The molybdopterin synthase sulfur carrier subunit from Chloroflexota posed a mixed chemical problem. Its strands displayed aromatic and aliphatic side chains, while its neighbouring tail ended in two glycines that offered only backbone. An antibody Fv had to accommodate both. All structures and binding outcomes here came from computation, not measurement.

Target sequence: MIRINVLFFAAMRTLTGKKSEEVELPDAACISGLKDELIARYPDGELIIKSMLASINQVFADAEAELSDGDEVALFPHVSGG

Starting antibody: VH: QVQLQESGPGLVKPSETLSLTCTVSGGPVLGPFVEYGWIRQPPGKGLEWIGSIIGEDITFYNPSLKSRVTISVDTSKNQFSLKMNSMTAADTAVYYCARTVIELDDDDDDHPLIYLGYWGQGTLVTVSS VL: QSALTQPPSVSGAPGQRVAISCTGSSANIGAGGFVHWYQQLPRTAPKLLIYGNDQRPSGVPDRFSGSQSGTSASLVITGLQPEDEADYFCQSFDISDIAGVFGTGTKVTVL

Here is the predicted structure of the unmutated complex.
């Protein structure tokens, strides 16, 4: 099991009512696995959670990016360029 | 200070492929919180989002254009590019590249996200035989 | 799929207040995403005017303000100046299409 700290921005704060949350995940979990866990916790937010951009330790990460114990993940709204 | 400059052909024949580049100067093309986009504007009309890229391979495309558009980054030339296949007269437009820098500030409840975006000058692409 | 809806034009005399609406749907503005506004002066590239619904970049006068409620957003210009004559575009992100979407554009005329 790994423990990560998830920071919520914008619609994620509204959905969760929190600025951050600690999440336990299986070893070698990735961003998509984190999103699946959050959808299980906040099922009304499925489309919002799926649409969020993610960073791992302040670097943009895609859905397949692997997580490590103690990572800080930010979830924030998509930017559309410009 | 980072600057953007579009370059490419001003004239493209129908059915051919458009290739545009955007040269980034004053800093590296890649950054931890940088997104690059392409936007177009037909003469006298509104803005249409084409797509964007984060890093070298995280891409997003307008669904109406997705089948014929590719956006890529070339770190060796400090550029990002737009390729659009099967051009028609309806694709005549000014094409803009754009750069957005995102800053996350979890200590500022009033301003948790800061967007810094600016655009190149644009380049007119005419599709004509 | 579709552009965000804006009025085609608004006008006002110098010193007056004008407002520009930007109407979307539950999949874009109504999904809790941010609305951005761009100013396009004649024959120039668009410039970021308001980001994150209501934030002004450095150098943008405080007579420009933005707001968002429900599926709509608004840009307000107070103390209208001749140099404010331009086209104004809103932008949001559509979470169903996973795509940026611009508004139809509004020409502001200073009388």
């Amino acid at each position: 099991m790994i423990r990560i700290n998830v920071l919520f921005f914008a619609a994620m704060r509204t959905l969760t009512g929190k600025k951050s949350e600690e999440v336990e995940l299986p070893d070698a979990a990735c961003i998509s696995g984190l999103k699946d866990e959050l959808i299980a916790r906040y099922p009304d937010g499925e489309l919002i959670i799926k649409s969020m951009l993610a960073s791992i330790n302040q670097v943009f990460a895609d859905a397949e990016a692997e997580l490590s114990d103690g990572d800080e993940v930010a979830l924030f709204p998509h930017v559309s360029g410009g | 200070q980072v600057q953007l400059q579009e370059s490419g052909p001003g004239l493209v024949k129908p059915s051919e492929t458009l290739s545009l580049t955007c040269t980034v100067s004053g800093g590296p093309v890649l950054g931890p919180f940088v997104e690059y986009g392409w936007i177009r504007q037909p003469p006298g009309k509104g803005l249409e989002w084409i797509g964007s890229i984060i890093g070298e391979d995280i891409t997003f495309y307008n669904p109406s254009l997705k089948s014929r558009v590719t956006i890529s980054v070339d770190t060796s030339k400090n550029q990002f590019s737009l390729k659009m296949n099967s051009m028609t007269a309806a694709d005549t437009a000014v094409y803009y590249c754009a750069r957005t820098v995102i800053e996350l500030d979890d200590d500022d409840d009033d301003h948790p996200l800061i967007y810094l975006g600016y655009w190149g000058q644009g380049t007119l692409v005419t599709v004509s035989s | 799929q579709s552009a965000l809806t804006q009025p085609p034009s608004v006008s006002g005399a110098p010193g007056q207040r004008v407002a520009i609406s930007c109407t979307g749907s539950s999949a874009n503005i109504g999904a809790g995403g941010f609305v951005h506004w761009y100013q396009q002066l004649p024959r120039t590239a668009p410039k970021l005017l308001i980001y994150g619904n209501d934030q002004r970049p450095s150098g943008v006068p405080d007579r420009f303000s933005g707001s968002q409620s429900g599926t709509s957003a608004s840009l307000v210009i107070t103390g209208l100046q001749p140099e404010d004559e331009a086209d104004y575009f809103c932008q949001s992100f559509d979470i169903s299409d996973i795509a940026g979407v611009f508004g139809t554009g509004t020409k502001v005329t200073v009388l």

Numbering is sequential along each chain. Antibody residues are marked heavy or light, and unmarked residues are the target's. Each variant was made from the best design so far, the parent.

## Variant 1

Heavy glutamate 35 to aspartate came with light serine 92 to asparagine and light phenylalanine 93 to tyrosine. The glutamate and serine had grazed the tail, and the phenylalanine had rested against His78.

The variant was expected to be a weaker binder. Heavy Asp35 met Val79 and light Tyr93 hydrogen-bonded to His78, but lost heavy CDR3 contacts with Phe9, Phe60 and Phe76 probably outweighed these gains.

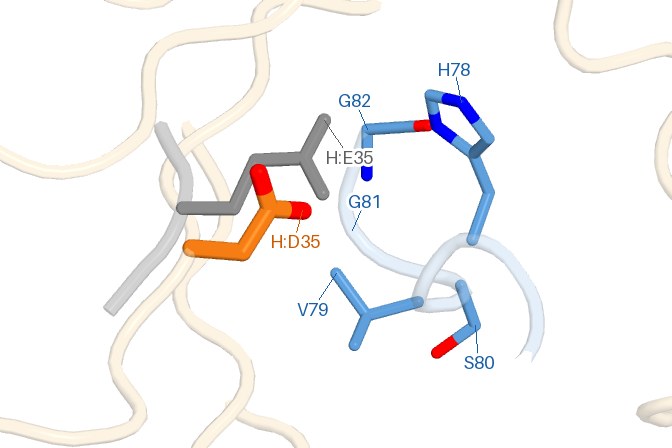
Heavy glutamate 35 (gray) to aspartate (orange), with target His78 through Gly82 in blue. Here and below, any dashes link polar atoms that lie close in one sampled model; the discussion ignores those that don't recur across predictions.

## Variant 2

The mutations were heavy phenylalanine 33 to methionine, glutamate 35 to isoleucine and isoleucine 102 to proline, plus light isoleucine 95 to valine. The heavy residues had touched the strands and tail, the light one Leu47, Ile48 and Ser51.

A far weaker binder was expected. No reliable pose emerged, leaving the cause unclear.

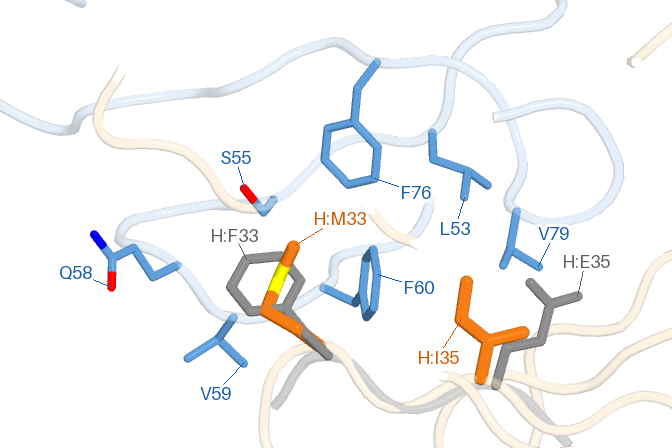
Heavy phenylalanine 33 to methionine and glutamate 35 to isoleucine, with Phe60, Phe76 and Val79.

## Variant 3

The heavy chain took phenylalanine 33 to alanine, valine 34 to threonine, isoleucine 58 to arginine and aspartate 106 to asparagine. The phenylalanine had covered Ser55, Gln58, Phe60 and Phe76; the others had bordered Phe60, Asp62 and Phe9, respectively.

Predicted binding hardly changed, and the parent stayed. Heavy Ala33 kept only Phe60, but heavy Arg58 hydrogen-bonded to the Ala61 backbone, perhaps compensating.

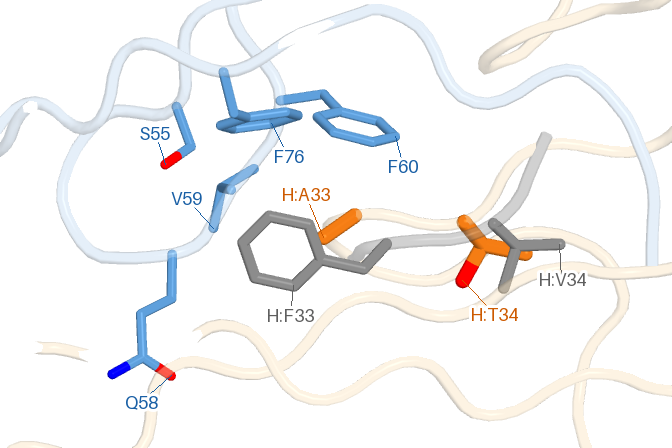
Heavy phenylalanine 33 to alanine and valine 34 to threonine, with Phe60 and Phe76.

## Variant 4

Heavy isoleucine 54 to glycine, threonine 100 to leucine and leucine 104 to isoleucine came together. The isoleucine had contacted Leu53 and Phe60, the threonine had hydrogen-bonded to Gly82, and the leucine had met Phe9 and Phe76.

This was expected to be a far weaker binder and could not be placed confidently. Removing both a nonpolar side chain and a hydroxyl may have undermined separate anchors.

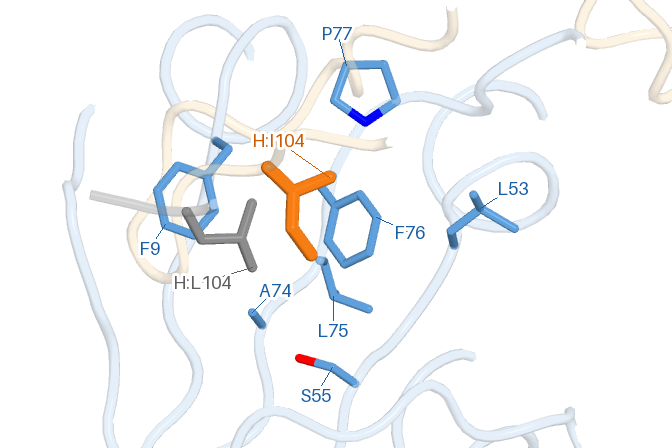
Heavy leucine 104 to isoleucine, overlaid on the parent's pose, with Phe9 and Phe76.

## Variant 5

Heavy alanine 98 to valine and leucine 104 to valine joined light phenylalanine 93 to leucine. The alanine had skimmed the terminal glycines, the leucine had touched Phe9 and Phe76, and the phenylalanine His78.

The expectation was a much weaker binder. With no dependable pose, reduced contact with the target's rings was only a possible explanation.

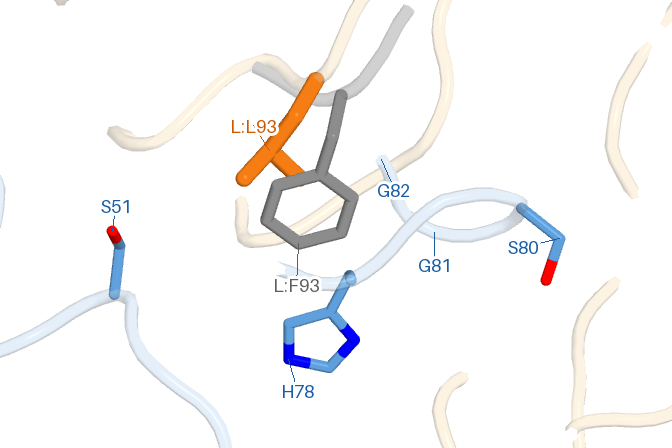
Light phenylalanine 93 to leucine, with His78 and Ser80.

## Variant 6

Heavy isoleucine 102 to tryptophan and leucine 104 to phenylalanine accompanied light phenylalanine 93 to serine and isoleucine 95 to valine. The heavy pair had covered Phe9, Phe60, Phe76 and Val79, the light pair His78 and the helix around Ile48.

It was expected to be a far weaker binder. The new rings reached Phe76 and Phe9, but heavy Phe33 lost Phe60, light Ser93 scarcely reached His78, and light Val95 kept only Ser51. The heavy side may have become crowded and the light side underfilled.

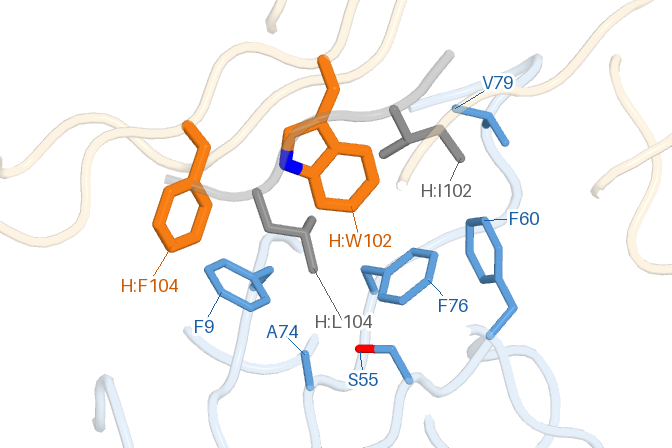
Heavy isoleucine 102 to tryptophan and leucine 104 to phenylalanine, with Phe9, Phe60 and Phe76.

## Variant 7

The heavy mutations were phenylalanine 33 to methionine, leucine 113 to tyrosine and tyrosine 115 to phenylalanine. These positions had contacted, respectively, the Phe60 patch, Phe76 with Pro77, and Val79.

Expected to be a stronger binder, this became the parent. Heavy Met33 kept the patch and added Val59, heavy Phe115 retained Val79, and heavy Tyr113 merely brushed Phe9. Flexible methionine may have fitted the surface better, though its contribution was not isolated.

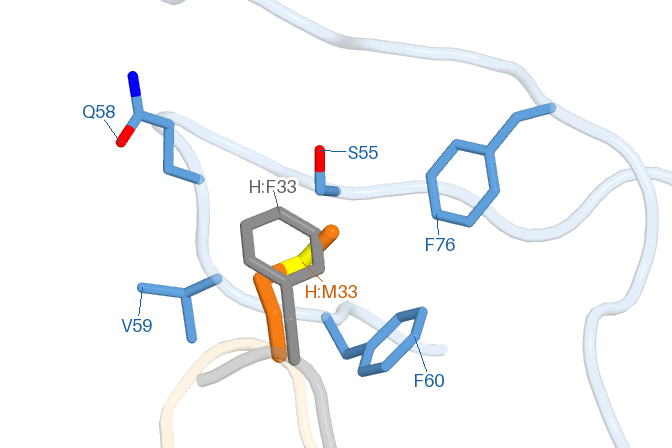
Heavy phenylalanine 33 to methionine, with Val59, Phe60 and Phe76.

## Variant 8

Heavy glutamate 35 to isoleucine came with light phenylalanine 93 to lysine and serine 96 to arginine. In this parent, the glutamate hydrogen-bonded to His78 and the Ser80 backbone, the phenylalanine touched His78, and the serine had no lasting partner.

A far weaker binder was expected, with no trustworthy pose. Losing a polar group and a ring beside the tail may have contributed.

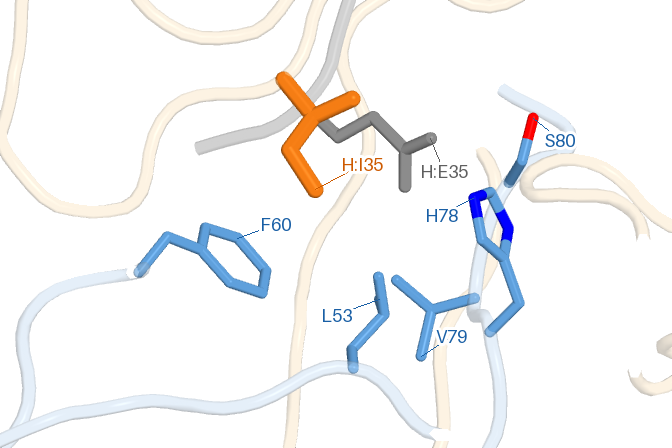
Heavy glutamate 35 to isoleucine, overlaid on the parent's pose, with His78 and Ser80.

## Variant 9

Heavy isoleucine 54 to leucine and tyrosine 113 to proline joined light phenylalanine 93 to tryptophan. The isoleucine had contacted Leu53 and Phe60, the tyrosine had grazed Phe9, and the phenylalanine had met His78.

Expected binding was about the same, so the parent remained. Heavy Leu54 kept both partners, heavy Pro113 had none, and light Trp93 touched His78 and Ser80. Conserved chemistry at the engaged positions probably explained the tolerance.

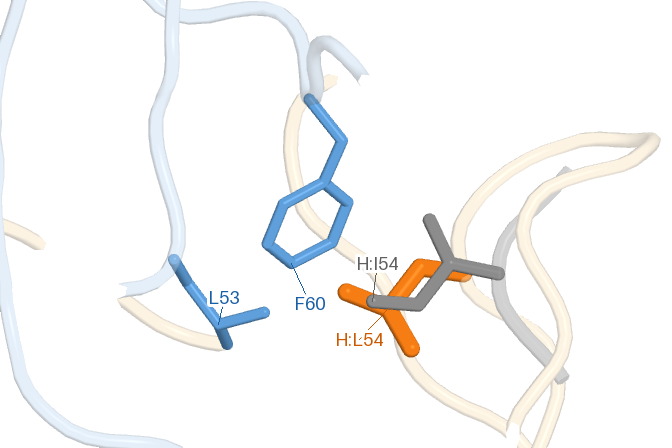
Heavy isoleucine 54 to leucine, with Leu53 and Phe60.

## Variant 10

Heavy isoleucine 54 to leucine and glycine 55 to tyrosine accompanied light alanine 31 to methionine and glycine 33 to asparagine. Only the isoleucine had made substantial contact, with Leu53 and Phe60.

The combination was expected to be a stronger binder and became the parent. Heavy Tyr55 reached Val59 and Phe60, and light Met31 reached Leu47 and Ile48. Heavy Leu54 preserved its contacts, while light Asn33 made no steady one. Covering more nonpolar surface with both chains was the likely benefit.

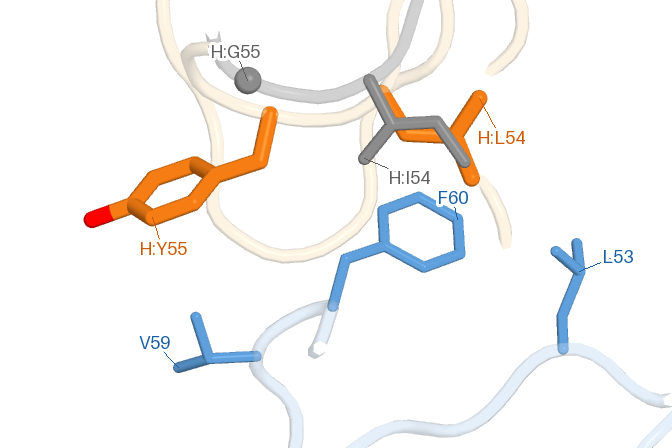
Heavy isoleucine 54 to leucine and glycine 55 to tyrosine, with Leu53, Val59 and Phe60.

## Variant 11

Heavy serine 52 to alanine and tyrosine 113 to asparagine came with light glycine 100 to threonine. The serine had brushed Ser80 and Gly81, the tyrosine Ala10, and the glycine nothing consistently.

This was expected to be a much weaker binder. Light Thr100 gained a hydrogen bond to Ser80, both mutated heavy residues disengaged, and heavy Asp106 lost Leu7. These modest changes did not explain so large a decline.

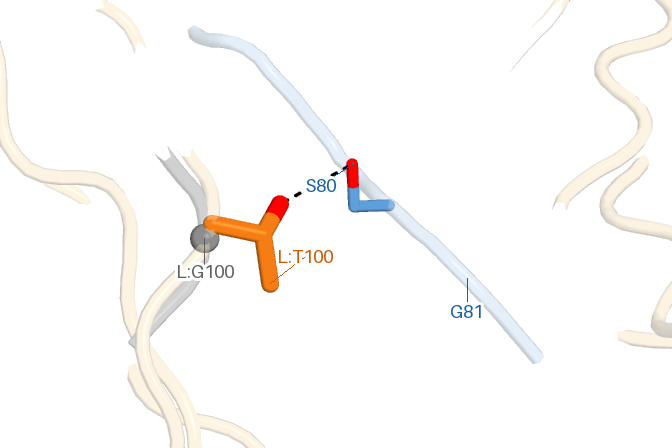
Light glycine 100 to threonine, with Ser80 and Gly81.

## Variant 12

The heavy chain took methionine 33 to alanine, leucine 54 to isoleucine, isoleucine 58 to arginine and phenylalanine 115 to tyrosine. The first three had surrounded Phe60, and the last had touched Val79.

The expectation was a far weaker binder. Heavy Tyr115 held Val79, but heavy Ala33 kept only Phe60 and heavy Ile54 loosened. Unlike in variant 3, heavy Arg58 found no partner, perhaps leaving the lost packing uncompensated.

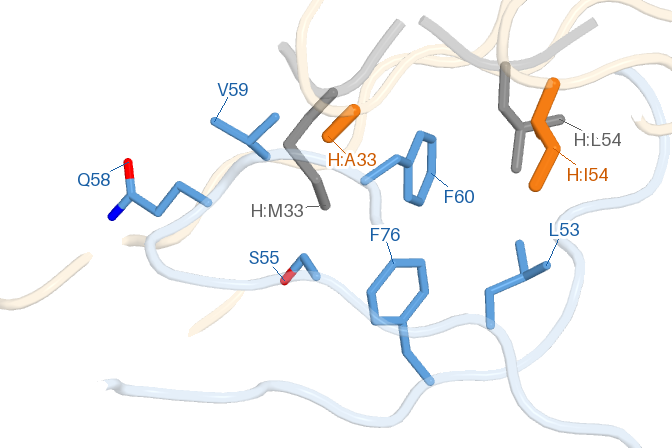
Heavy methionine 33 to alanine and leucine 54 to isoleucine, with Leu53 and Phe60.

## Variant 13

Heavy proline 32 to threonine, serine 52 to arginine and aspartate 105 to serine were combined. The proline had touched Val59 and shared a backbone hydrogen bond with Phe60; the others had made glancing contacts.

A far weaker binder was expected. Heavy Thr32 hydrogen-bonded to the Gln58 backbone and heavy Arg52 to His78, but heavy Met33 lost Val59 and heavy Tyr55 lost both partners. The new bonds apparently could not replace that packing.

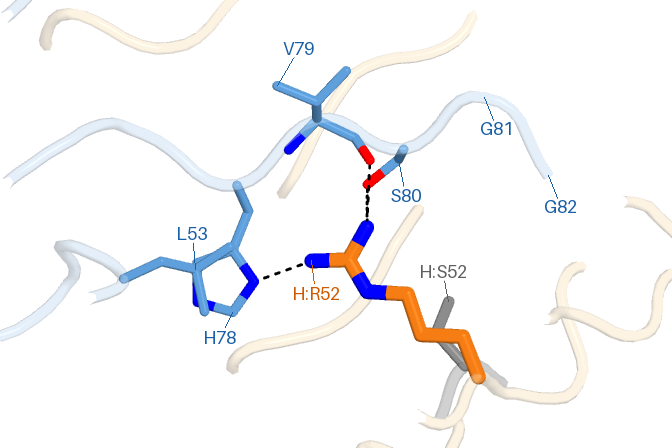
Heavy serine 52 to arginine, with His78, Ser80 and Gly81.

## Variant 14

Heavy isoleucine 58 to serine and aspartate 106 to arginine joined light phenylalanine 34 to leucine and serine 96 to glycine. The isoleucine had covered Phe60 through Asp62, the aspartate Leu7 and Phe9, and the phenylalanine Ala10, Pro77 and Val79. The serine had grazed Leu47.

It was expected to be a weaker binder. Heavy Arg106 formed a salt bridge with Glu72, but heavy Ser58 disengaged and light Leu34 missed Val79, suggesting that lost coverage mattered more.

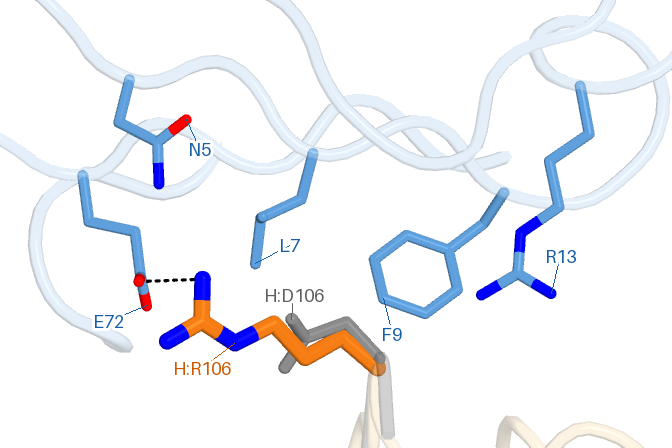
Heavy aspartate 106 to arginine, with Leu7, Phe9 and Glu72.

## Variant 15

The heavy mutations were tyrosine 55 to alanine, isoleucine 102 to leucine and tyrosine 113 to aspartate. The first had contacted Val59 and Phe60, the second Phe60 and Val79, and the third, faintly, Ala10.

A weaker binder was expected. Heavy Leu102 added Phe76, but heavy Ala55 hardly reached Phe60 and heavy Asp109 lost its Lys19 salt bridge. Either loss could have contributed.

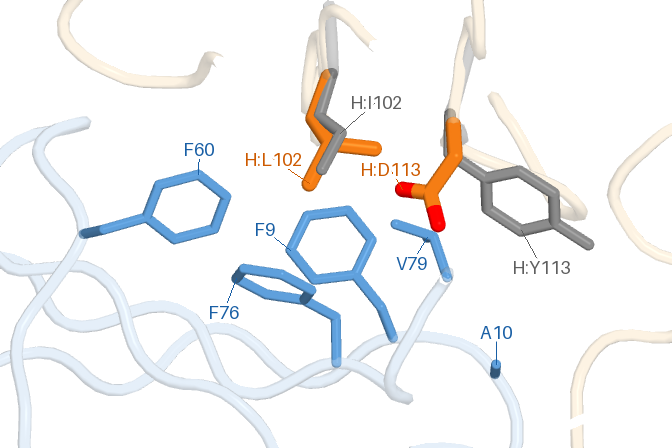
Heavy isoleucine 102 to leucine and tyrosine 113 to aspartate, with Ala10, Phe60 and Phe76.

## Variant 16

Heavy proline 32 to aspartate, aspartate 106 to glutamate and aspartate 109 to alanine came together. Their partners had been Val59 and Phe60, Leu7 and Phe9, and Lys19, respectively.

The variant was expected to be a weaker binder. Heavy Glu106 added a backbone hydrogen bond with Arg13, but heavy Asp32 lost contact and the salt bridge vanished. A carboxylate probably suited nonpolar Val59 poorly.

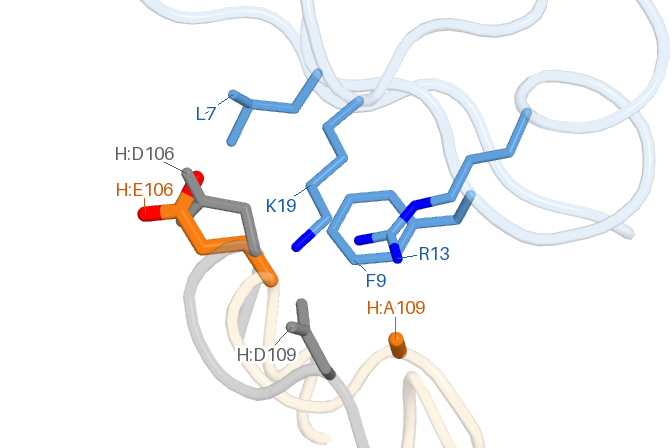
Heavy aspartate 106 to glutamate and aspartate 109 to alanine, with Arg13 and Lys19.

## Variant 17

Heavy phenylalanine 115 to glutamine accompanied light glycine 32 to serine and isoleucine 95 to methionine. The phenylalanine had met Val79, the glycine had skimmed Ala11 and Pro77, and the isoleucine had touched Leu47 and Ser51.

The expectation was a weaker binder. Heavy Gln115 only brushed Val79, light Met95 kept just Ser51, and light Met31 lost Ile48. Reduced nonpolar contact was the likely cost.

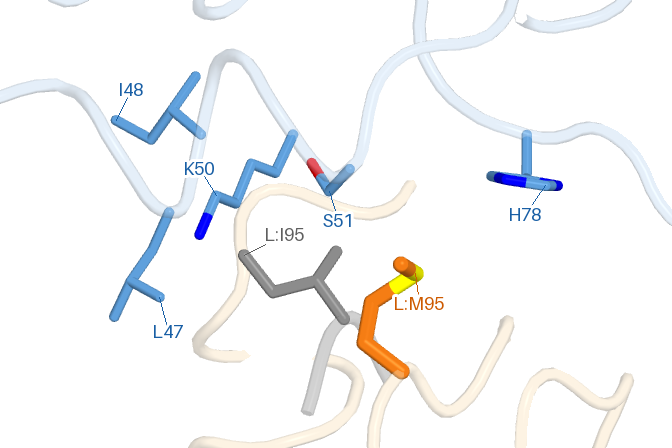
Light isoleucine 95 to methionine, with Leu47, Ile48 and Ser51.

## The design and the site

Variant 10 was the best overall, expected to be a far stronger binder than the start. It carried heavy Met33, Tyr113 and Phe115 from variant 7, adding heavy Leu54 and Tyr55 and light Met31 and Asn33.

Final sequence: VH: QVQLQESGPGLVKPSETLSLTCTVSGGPVLGPMVEYGWIRQPPGKGLEWIGSILYEDITFYNPSLKSRVTISVDTSKNQFSLKMNSMTAADTAVYYCARTVIELDDDDDDHPYIFLGYWGQGTLVTVSS VL: QSALTQPPSVSGAPGQRVAISCTGSSANIGMGNFVHWYQQLPRTAPKLLIYGNDQRPSGVPDRFSGSQSGTSASLVITGLQPEDEADYFCQSFDISDIAGVFGTGTKVTVL

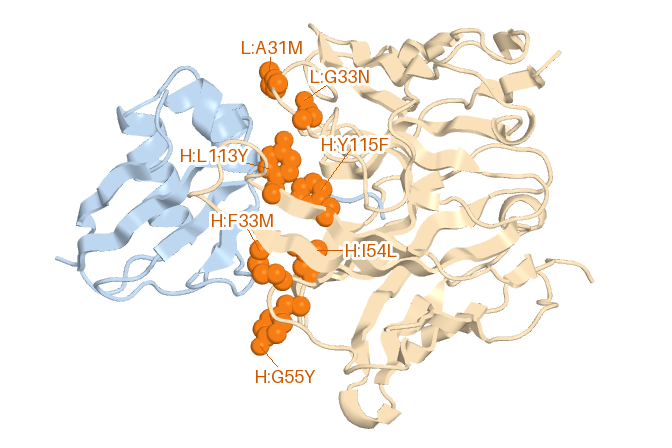
The final complex, with the target pale blue, the antibody pale orange and side chains differing from the start as orange spheres.

The predictions favored broad nonpolar coverage, although grouped mutations made each positional preference an inference. Heavy Pro32, Met33, Leu54, Tyr55 and Ile58 surrounded the Phe60 patch. Medium aliphatic side chains at heavy 102 and 104 suited the target's phenylalanines, while light Met31 and Ile95 covered the helix around Leu47.

Near the tail, the predictions favored aromatic rings at heavy 115 and light 34 against Val79, and phenylalanine or tryptophan at light 93 against His78. Polar support came from light His36 bonding to the Val79 backbone and heavy Asp109 pairing with Lys19.

They disfavored combinations that replaced heavy Glu35, removed the ring at light 93, or enlarged heavy Ser52, heavy Ala98 or light Gly100 beside the tail. Above all, they argued against giving up nonpolar coverage for an extra hydrogen bond or salt bridge.